Walking Through a Minibinder Design Run, One Change at a Time

The target is the HEPN AbiU2-like domain-containing protein from the Parcubacteria group, and the binder is a minibinder of 66 residues.

Target sequence: MSYTVTPTFIDIFKIGDNIIYNIGILDKLYEQYNTDPSSRQYIRKIIVVTNASIAEALLFDFIRNRVQHANFTEQILLHIPAIFSVKLSKFQHYIAQARKHNLFNSTDAFYDALELLAKKRNRIHIQNDKFEEPRDEMSVFDENAKILSEKVIEQVCNVLMSKYPRRAEYHGYVGDFVFPWDAHLVAP

Starting binder sequence: SEEERERNAETLAEYIRLSRAFIRTGDESYEDQVKEIRKATKSKKLELAFQEAAQELVLEWLAAQQ

Modelled complex:
Amino acid sequence: MSYTVTPTFIDIFKIGDNIIYNIGILDKLYEQYNTDPSSRQYIRKIIVVTNASIAEALLFDFIRNRVQHANFTEQILLHIPAIFSVKLSKFQHYIAQARKHNLFNSTDAFYDALELLAKKRNRIHIQNDKFEEPRDEMSVFDENAKILSEKVIEQVCNVLMSKYPRRAEYHGYVGDFVFPWDAHLVAP
Amino acid sequence: SEEERERNAETLAEYIRLSRAFIRTGDESYEDQVKEIRKATKSKKLELAFQEAAQELVLEWLAAQQ
């Protein structure tokens, strides 16, 4: 059964549309992954990078678009003070704010794992100019990294859908996110 | 230095132990101690070790939420 999300929390609808486009990319990658075991070691990199990029887009849309740039009334409703003035231009900045306010109701280790996922996403730059370990990309993009990327998306989406839906008049403009993996987590 | 490596290994082991204690018990005092260790860390090598260990810890935590 595929993991399915009704994205009631998306602020910028085009970001939701682009997430759906990237899920279409994932559909092709998971089809290859599932039907050709010999290709898995090569496909995992782009699966993990794509999933990490979706996670970044979700955090960007929620933290920067909805929370930081929300009008005064919505910010009061969310009760997340003091986020207005911080610099939010990078994935690391979104993670730092999510950790500071525990936006995903998770352990501190969840946010460290999210930082690790962001570092793995940056390995799309093959040169690895900071010489991050492991140097070998096959070690970076193992099965645990793929599973982590899937579970991170689920935790993020489950919390956003449960705790931070937009008002009903903004629902229905973005189609469902139908991810090409069986759900790992029970929805809250 | 060798002394620094030994201290880092002890700090990493404590990070892991306290994180697992929080996962098992739900007692936030363990999580508070994890946060203090994380805040006090100045070593980039130790921060990376925390992040690598956290990959397994978060999977353990998410499984415990099932």
């Amino acid at each position: 059964m595929s993991y399915t999300v009704t994205p009631t929390f998306i602020d910028i609808f085009k970001i939701g549309d682009n997430i759906i486009y990237n899920i279409g990319i994932l559909d092709k990658l998971y089809e290859q992954y599932n039907t050709d075991p010999s290709s898995r070691q090569y496909i995992r990199k782009i699966i993990v990078v794509t999933n990490a990029s979706i996670a970044e887009a979700l955090l960007f849309d929620f933290i920067r678009n909805r929370v930081q740039h929300a009008n005064f009334t919505e910010q009061i409703l969310l009760h997340i003070p003091a986020i207005f003035s911080v610099k939010l231009s990078k994935f690391q900045h979104y993670i730092a704010q999510a950790r500071k306010h525990n936006l995903f109701n998770s352990t501190d280790a969840f946010y460290d794992a999210l930082e690790l996922l962001a570092k793995k996403r940056n390995r799309i730059h093959i040169q690895n100019d900071k010489f991050e370990e492991p140097r070998d990309e096959m070690s970076v993009f193992d099965e645990n990294a793929k599973i982590l990327s899937e579970k991170v998306i689920e935790q993020v989406c489950n919390v956003l859908m449960s705790k931070y839906p937009r008002r009903a008049e903004y629902h229905g403009y973005v189609g469902d996110f139908v991810f090409p993996w069986d759900a790992h987590l029970v929805a809250p | 230095s060798e002394e620094e490596r030994e201290r880092n290994a002890e700090t990493l082991a404590e990070y892991i132990r306290l994180s697992r204690a929080f996962i098992r018990t739900g007692d936030e005092s363990y999580e508070d101690q994890v946060k203090e260790i994380r805040k006090a860390t100045k070593s980039k090598k130790l921060e990376l070790a925390f992040q690598e260990a956290a990959q397994e810890l978060v999977l353990e935590w998410l499984a415990a939420q099932q």

The structures and outcomes below all come from computer prediction, not from experiment, so whether any of these designs really binds is unknown.

Step 1 took the starting design as the baseline and changed Glu52 to Asp, in the binder's helix 3. Computed binding went down, and Glu52 was kept. Neither version could be placed on the target with confidence, so there were no reliable contacts to explain the result. Asp carries the same charge on a shorter side chain, so the lost length may have mattered.

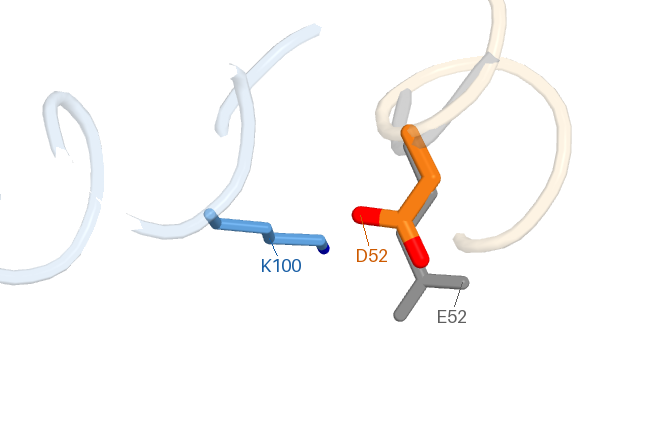
Glu52 to Asp, with the old binder laid onto the new pose: old side chain gray, new one orange, and the target's Lys100 blue. Throughout, dashed lines are the polar contacts of just the one model drawn; a bond that most other predictions lack is treated as absent in the text.

Step 2 changed Gln66 to Tyr, in the loop at the binder's end. The variant was less likely to bind, by the model, and the baseline stayed the same. Again neither version had a trustworthy placement, so the contacts could not say why a large aromatic ring did worse here than a polar amide.

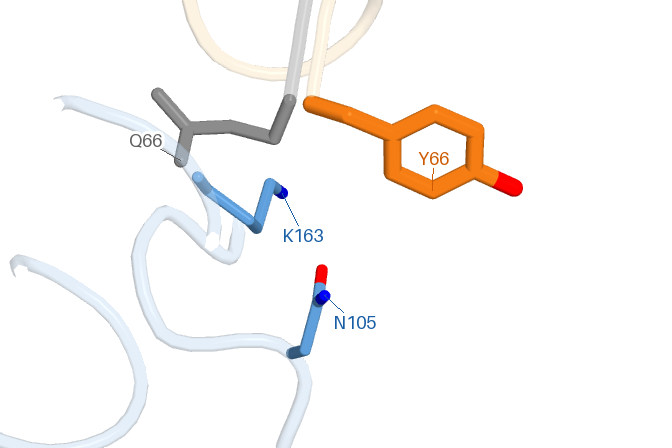
Gln66 to Tyr, with the old binder laid onto the new pose and the target's Asn105 and Lys163 drawn.

Step 3 made two changes together, Lys35 to Gln in helix 2 and Leu59 to Ala in helix 3. Predicted affinity decreased, and both were dropped. One change removed a positive charge and the other trimmed a greasy side chain, but with no dependable pose on either side, the loss could not be assigned to one of them.

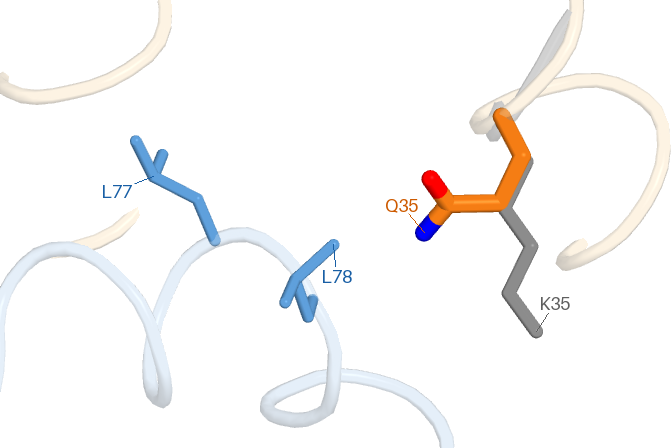
Lys35 to Gln, with the old binder laid onto the new pose and the target's Leu77 and Leu78 drawn.

Step 4 changed Glu31 to Pro, in helix 2. This was predicted to weaken binding, so Glu31 remained. No contacts could be read with confidence before or after. Proline's rigid ring often disturbs a helix, which may be the reason.

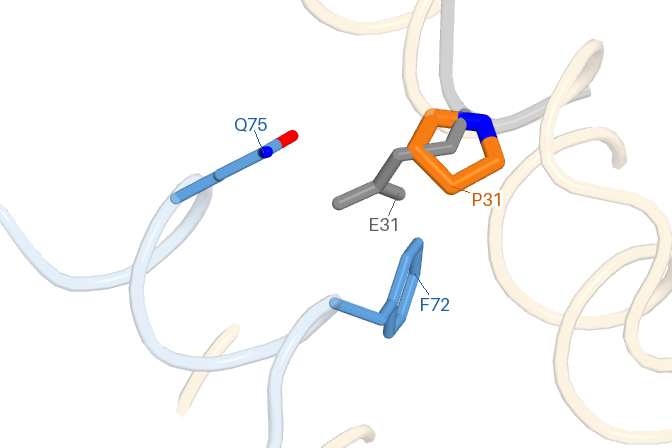
Glu31 to Pro, with the old binder laid onto the new pose and the target's Phe72 and Gln75 drawn.

Step 5 changed Leu62 to Phe, near the end of helix 3. Predicted affinity increased, and Phe62 was carried forward into a new baseline. The model now gave a confident placement, with Phe62 lying against the target's Phe110, Lys151, Gln155 and Leu185. The larger aromatic side chain probably offered more surface to this mostly greasy patch than leucine could.

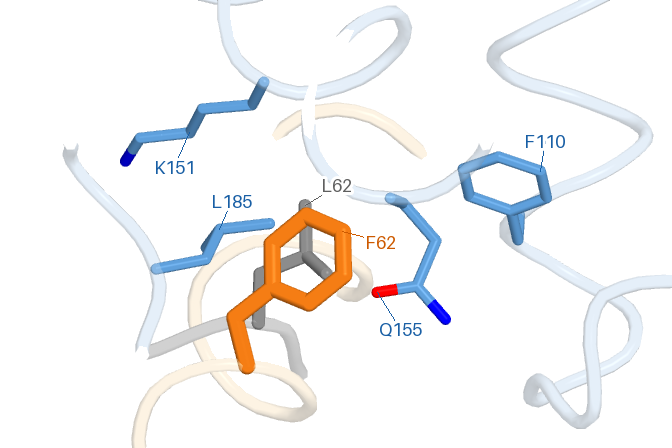
Leu62 to Phe, with the target's Phe110, Lys151, Gln155 and Leu185 drawn.

Step 6 changed Lys35 to Asn. Computed binding went down sharply, and Lys35 stayed. In the baseline this lysine sat against the target's Asp108; with Asn35 the confident placement was gone. Asparagine has no positive charge to set beside the acidic Asp108, a likely cause of the drop.

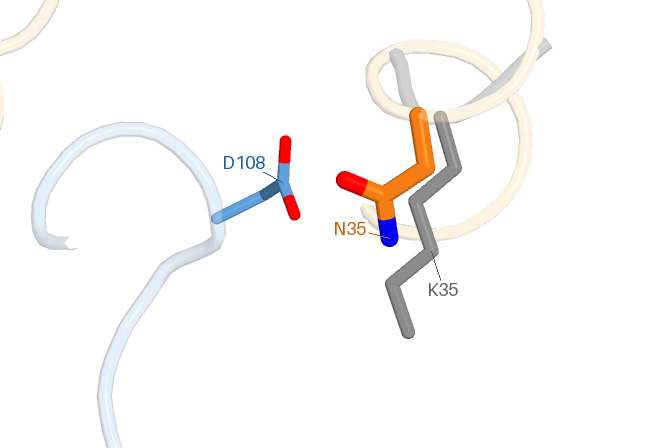
Lys35 to Asn, with the variant laid onto the earlier design's pose and the target's Asp108 drawn.

Step 7 changed Gln51 to Asp, in helix 3. The variant was far less likely to bind, by the model, and was set aside. Gln51 had rested against the target's Asp112 and Glu115 and hydrogen-bonded to Glu115 and Lys119. With Asp51 no reliable pose remained. A negative charge placed beside two acidic residues would be expected to repel them.

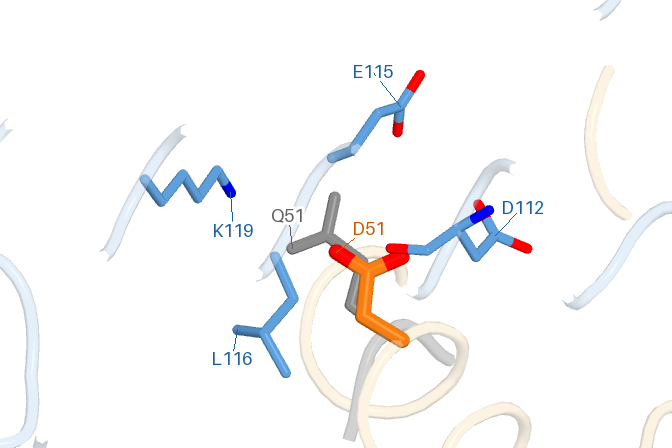
Gln51 to Asp, with the variant laid onto the earlier design's pose and the target's Asp112, Glu115, Leu116 and Lys119 drawn.

Step 8 returned to Lys35, this time changing it to Leu. It was predicted to weaken binding, though less drastically than asparagine had, and Lys35 was kept. The contact with the target's Asp108 was again lost along with the confident pose. Leucine is greasy and uncharged, so the missing positive charge could account for this result too.

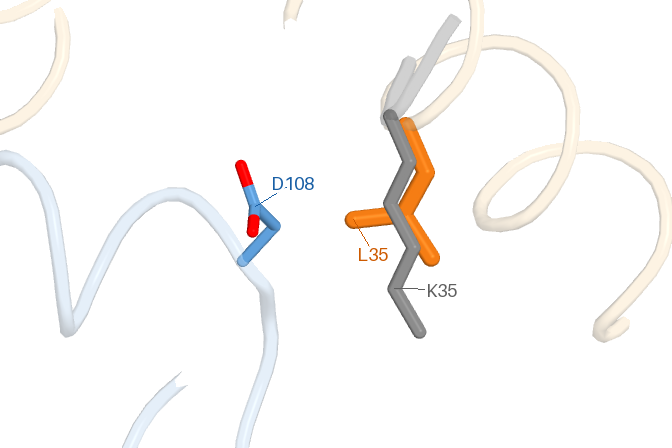
Lys35 to Leu, with the target's Asp108 drawn.

Step 9 combined Phe62 to Glu with Gln66 to Asn. Predicted affinity fell by a wide margin, and neither change was kept. Phe62 had covered the target's Phe110, Lys151, Gln155 and Leu185, while the Gln66 side chain had hydrogen-bonded to the backbone of the target's His184. Neither set of contacts could be confirmed afterwards. A charged glutamate suits a greasy patch poorly, but the shared loss cannot be pinned on it alone.

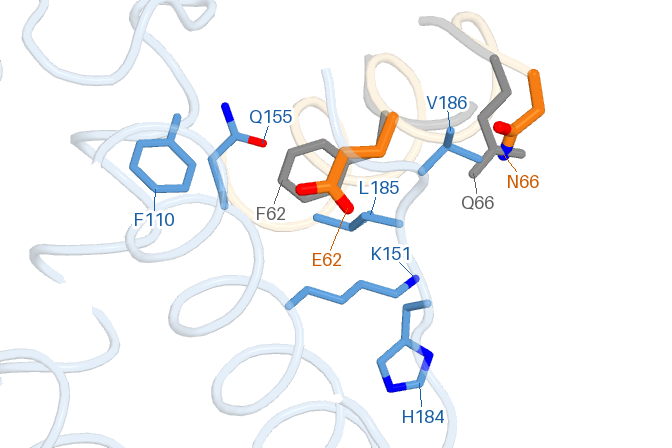
Phe62 to Glu and Gln66 to Asn, with the variant laid onto the earlier design's pose and the target's Phe110, Lys151, Gln155, His184, Leu185 and Val186 drawn.

Step 10 changed Phe22 to Leu, in helix 1. Computed binding went down heavily, and Phe22 remained. Its ring had sat against the target's Thr107, and the variant had no dependable placement. Leucine is smaller and lacks the ring, so it may have filled this spot less well.

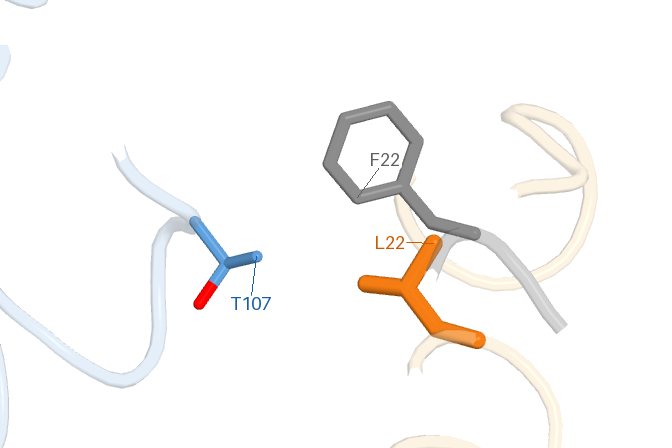
Phe22 to Leu, with the target's Thr107 drawn.

Step 11 paired Phe22 to Tyr with Ala54 to Ile, the latter in helix 3. Together they were predicted to weaken binding greatly, and the baseline held. Phe22 had touched the target's Thr107, and Ala54 had fitted against Ala109, Asp112 and Ala113; the confident pose disappeared. Isoleucine's extra bulk may have crowded the space that alanine occupied, but the added hydroxyl of Tyr22 could equally have contributed.

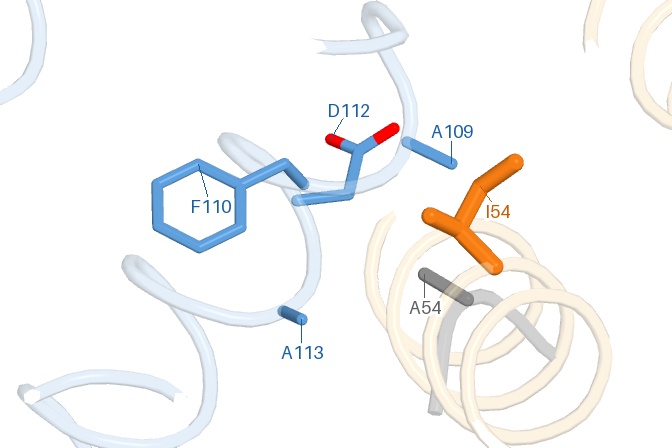
Ala54 to Ile, with the variant laid onto the earlier design's pose and the target's Ala109, Phe110, Asp112 and Ala113 drawn.

Step 12 changed Glu2 to Pro, close to the start of helix 1. The variant was more likely to bind, by the model, so Pro2 joined Phe62 in the baseline. Neither residue had a steady contact with the target, so the interface does not explain the gain. Proline is often well tolerated at the start of a helix, and any benefit may have been to the binder itself.

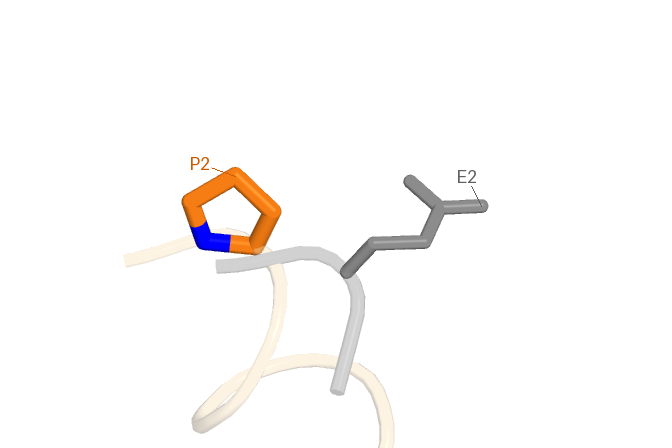
Glu2 to Pro, where no target residue is close enough to be drawn.

Step 13 changed Leu57 to Gln, in helix 3. Predicted affinity dropped steeply, and Leu57 was retained. The leucine had lain against the target's Ala109, and with Gln57 the reliable pose was lost. Swapping a greasy side chain for a polar one beside alanine is a plausible cause.

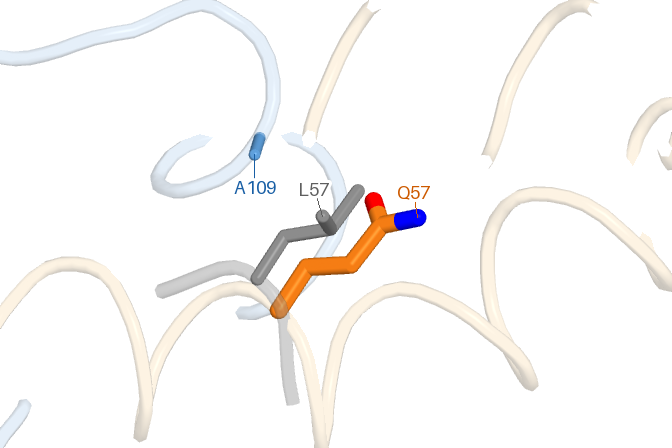
Leu57 to Gln, with the target's Ala109 drawn.

Step 14 joined Ser19 to Asn, in helix 1, with Glu31 to Gln, in helix 2. Computed binding went up by a large amount, and both changes entered the baseline beside Phe62 and Pro2. Asn19 gained only a faint contact with the target's Ala109. Gln31 still touched Thr107 and kept its side-chain hydrogen bond to the backbone of Asp108. Nearby, the binder's Arg38 exchanged salt bridges with Asp112 and Glu115 for one with Asp108, and Gln55 gained a hydrogen bond to Asp142. Removing Glu31's negative charge near Asp108 may have helped, but the two changes were not separated.

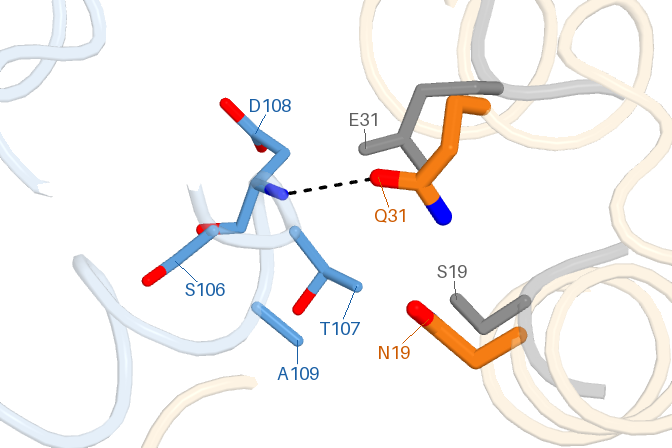
Glu31 to Gln and Ser19 to Asn, with the target's Ser106, Thr107, Asp108 and Ala109 drawn.

Step 15 changed Gln55 to Phe, in helix 3. This was predicted to weaken binding severely, and Gln55 stayed. The glutamine had lain among the target's Leu116, Asn144, Ala145 and Leu148 while hydrogen-bonding to Asp142. Phe55 still found greasy neighbours, but it lost that hydrogen bond and the whole pose shifted, costing Gln31 and Arg38 their polar links to Asp108. The ring was probably too large, or too greasy, for this partly polar site.

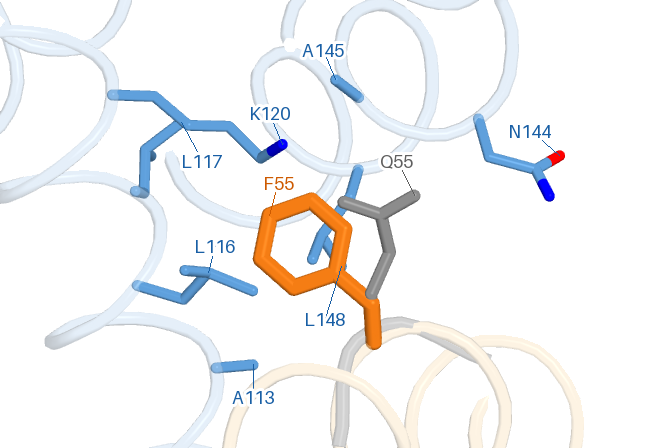
Gln55 to Phe, with the target's Ala113, Leu116, Leu117, Lys120, Asn144, Ala145 and Leu148 drawn.

Step 16 combined Glu52 to Asp with Leu59 to Tyr, both in helix 3. The pair was much less likely to bind, by the model, and was dropped. Glu52 had made only light contact with the target's Leu116, Glu133 and Pro134, whereas Leu59 had sat firmly among Asn144, Ile147, Leu148 and Lys151. No confident pose survived. Tyrosine's bulk and hydroxyl may have suited Leu59's site badly, though the shared loss leaves this open.

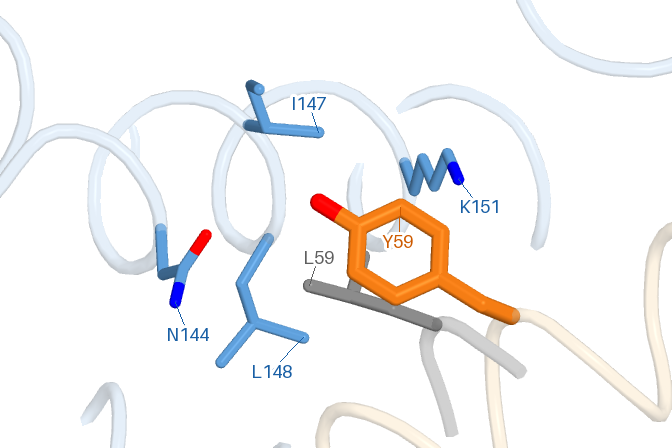
Leu59 to Tyr, with the target's Asn144, Ile147, Leu148 and Lys151 drawn.

Step 17 paired Gln55 to Asn with Phe62 to Leu. Predicted affinity decreased greatly, and the baseline was unchanged. Asn55 kept only Leu148 of the target's residues and lost the hydrogen bond to Asp142, while Leu62 kept only Leu185. Both new side chains were smaller, which fits the thinner contact, but this step alone could not divide the blame.

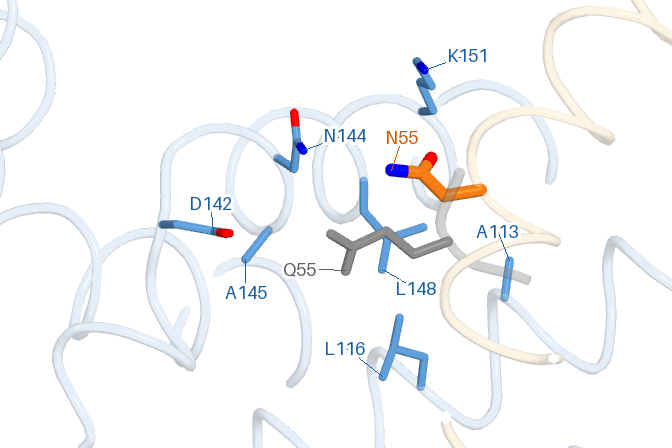
Gln55 to Asn, with the target's Ala113, Leu116, Asp142, Asn144, Ala145, Leu148 and Lys151 drawn.

Step 18 tested Phe62 to Leu by itself. Computed binding went down, though less than when Asn55 came with it, and Phe62 was kept. Leu62 still touched the target's Lys151 and Leu185 but no longer reached Phe110 or Gln155, in keeping with its smaller size. The gap between this step and the previous one suggests that Asn55 did harm of its own.

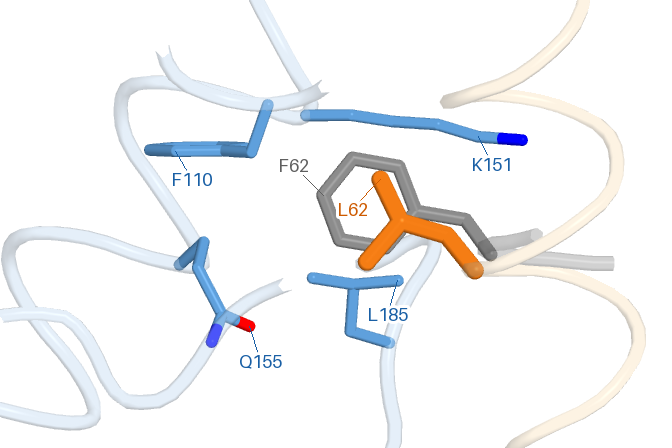
Phe62 to Leu, with the target's Phe110, Lys151, Gln155 and Leu185 drawn.

The best design overall was therefore the one reached at step 14, carrying Pro2, Asn19, Gln31 and Phe62, and its predicted binding was far better than that of the starting design.

Final binder sequence: SPEERERNAETLAEYIRLNRAFIRTGDESYQDQVKEIRKATKSKKLELAFQEAAQELVLEWFAAQQ

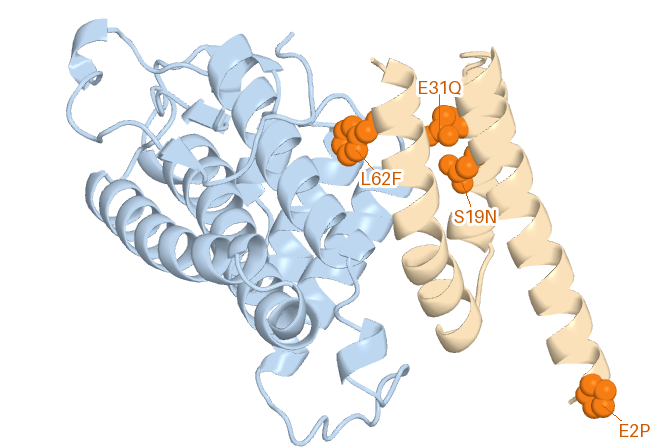
The whole final complex, with the target pale blue, the binder pale orange, and the side chains that differ from the start as orange spheres.

Taken together, the predictions favor a binder whose helix 3 carries most of the interface. Position 62 wants a large aromatic side chain against the target's Phe110, Lys151, Gln155 and Leu185: phenylalanine beat leucine in both directions. Position 59 appears to want leucine, and position 54 a small residue such as alanine, although their replacements were only tried alongside other changes. Position 57 favored a greasy leucine over glutamine, even though it is not among the main contacts of the final model. Position 55 favors glutamine, long enough to touch Leu116 and Leu148 and polar enough to bond with Asp142; phenylalanine did badly there, and asparagine probably did too.

The target's Asp108, Asp112 and Glu115 form an acidic stretch. Facing it, the predictions favor a positive lysine at position 35, where both neutral residues tried alone did worse, and a neutral glutamine at position 51. Glutamine at position 31 also looks suitable, though its gain was shared with Asn19. Arg38 pairs with Asp108 and Tyr15 hydrogen-bonds to Asp112 in the final model, but neither was varied. Near Thr107, position 22 favors phenylalanine over leucine.

What the predictions advise against is added negative charge beside those acids, a bulky ring at position 55, and smaller or charged side chains at position 62. The gain from Pro2 is a reminder that a change far from the target can matter for reasons the contacts do not show.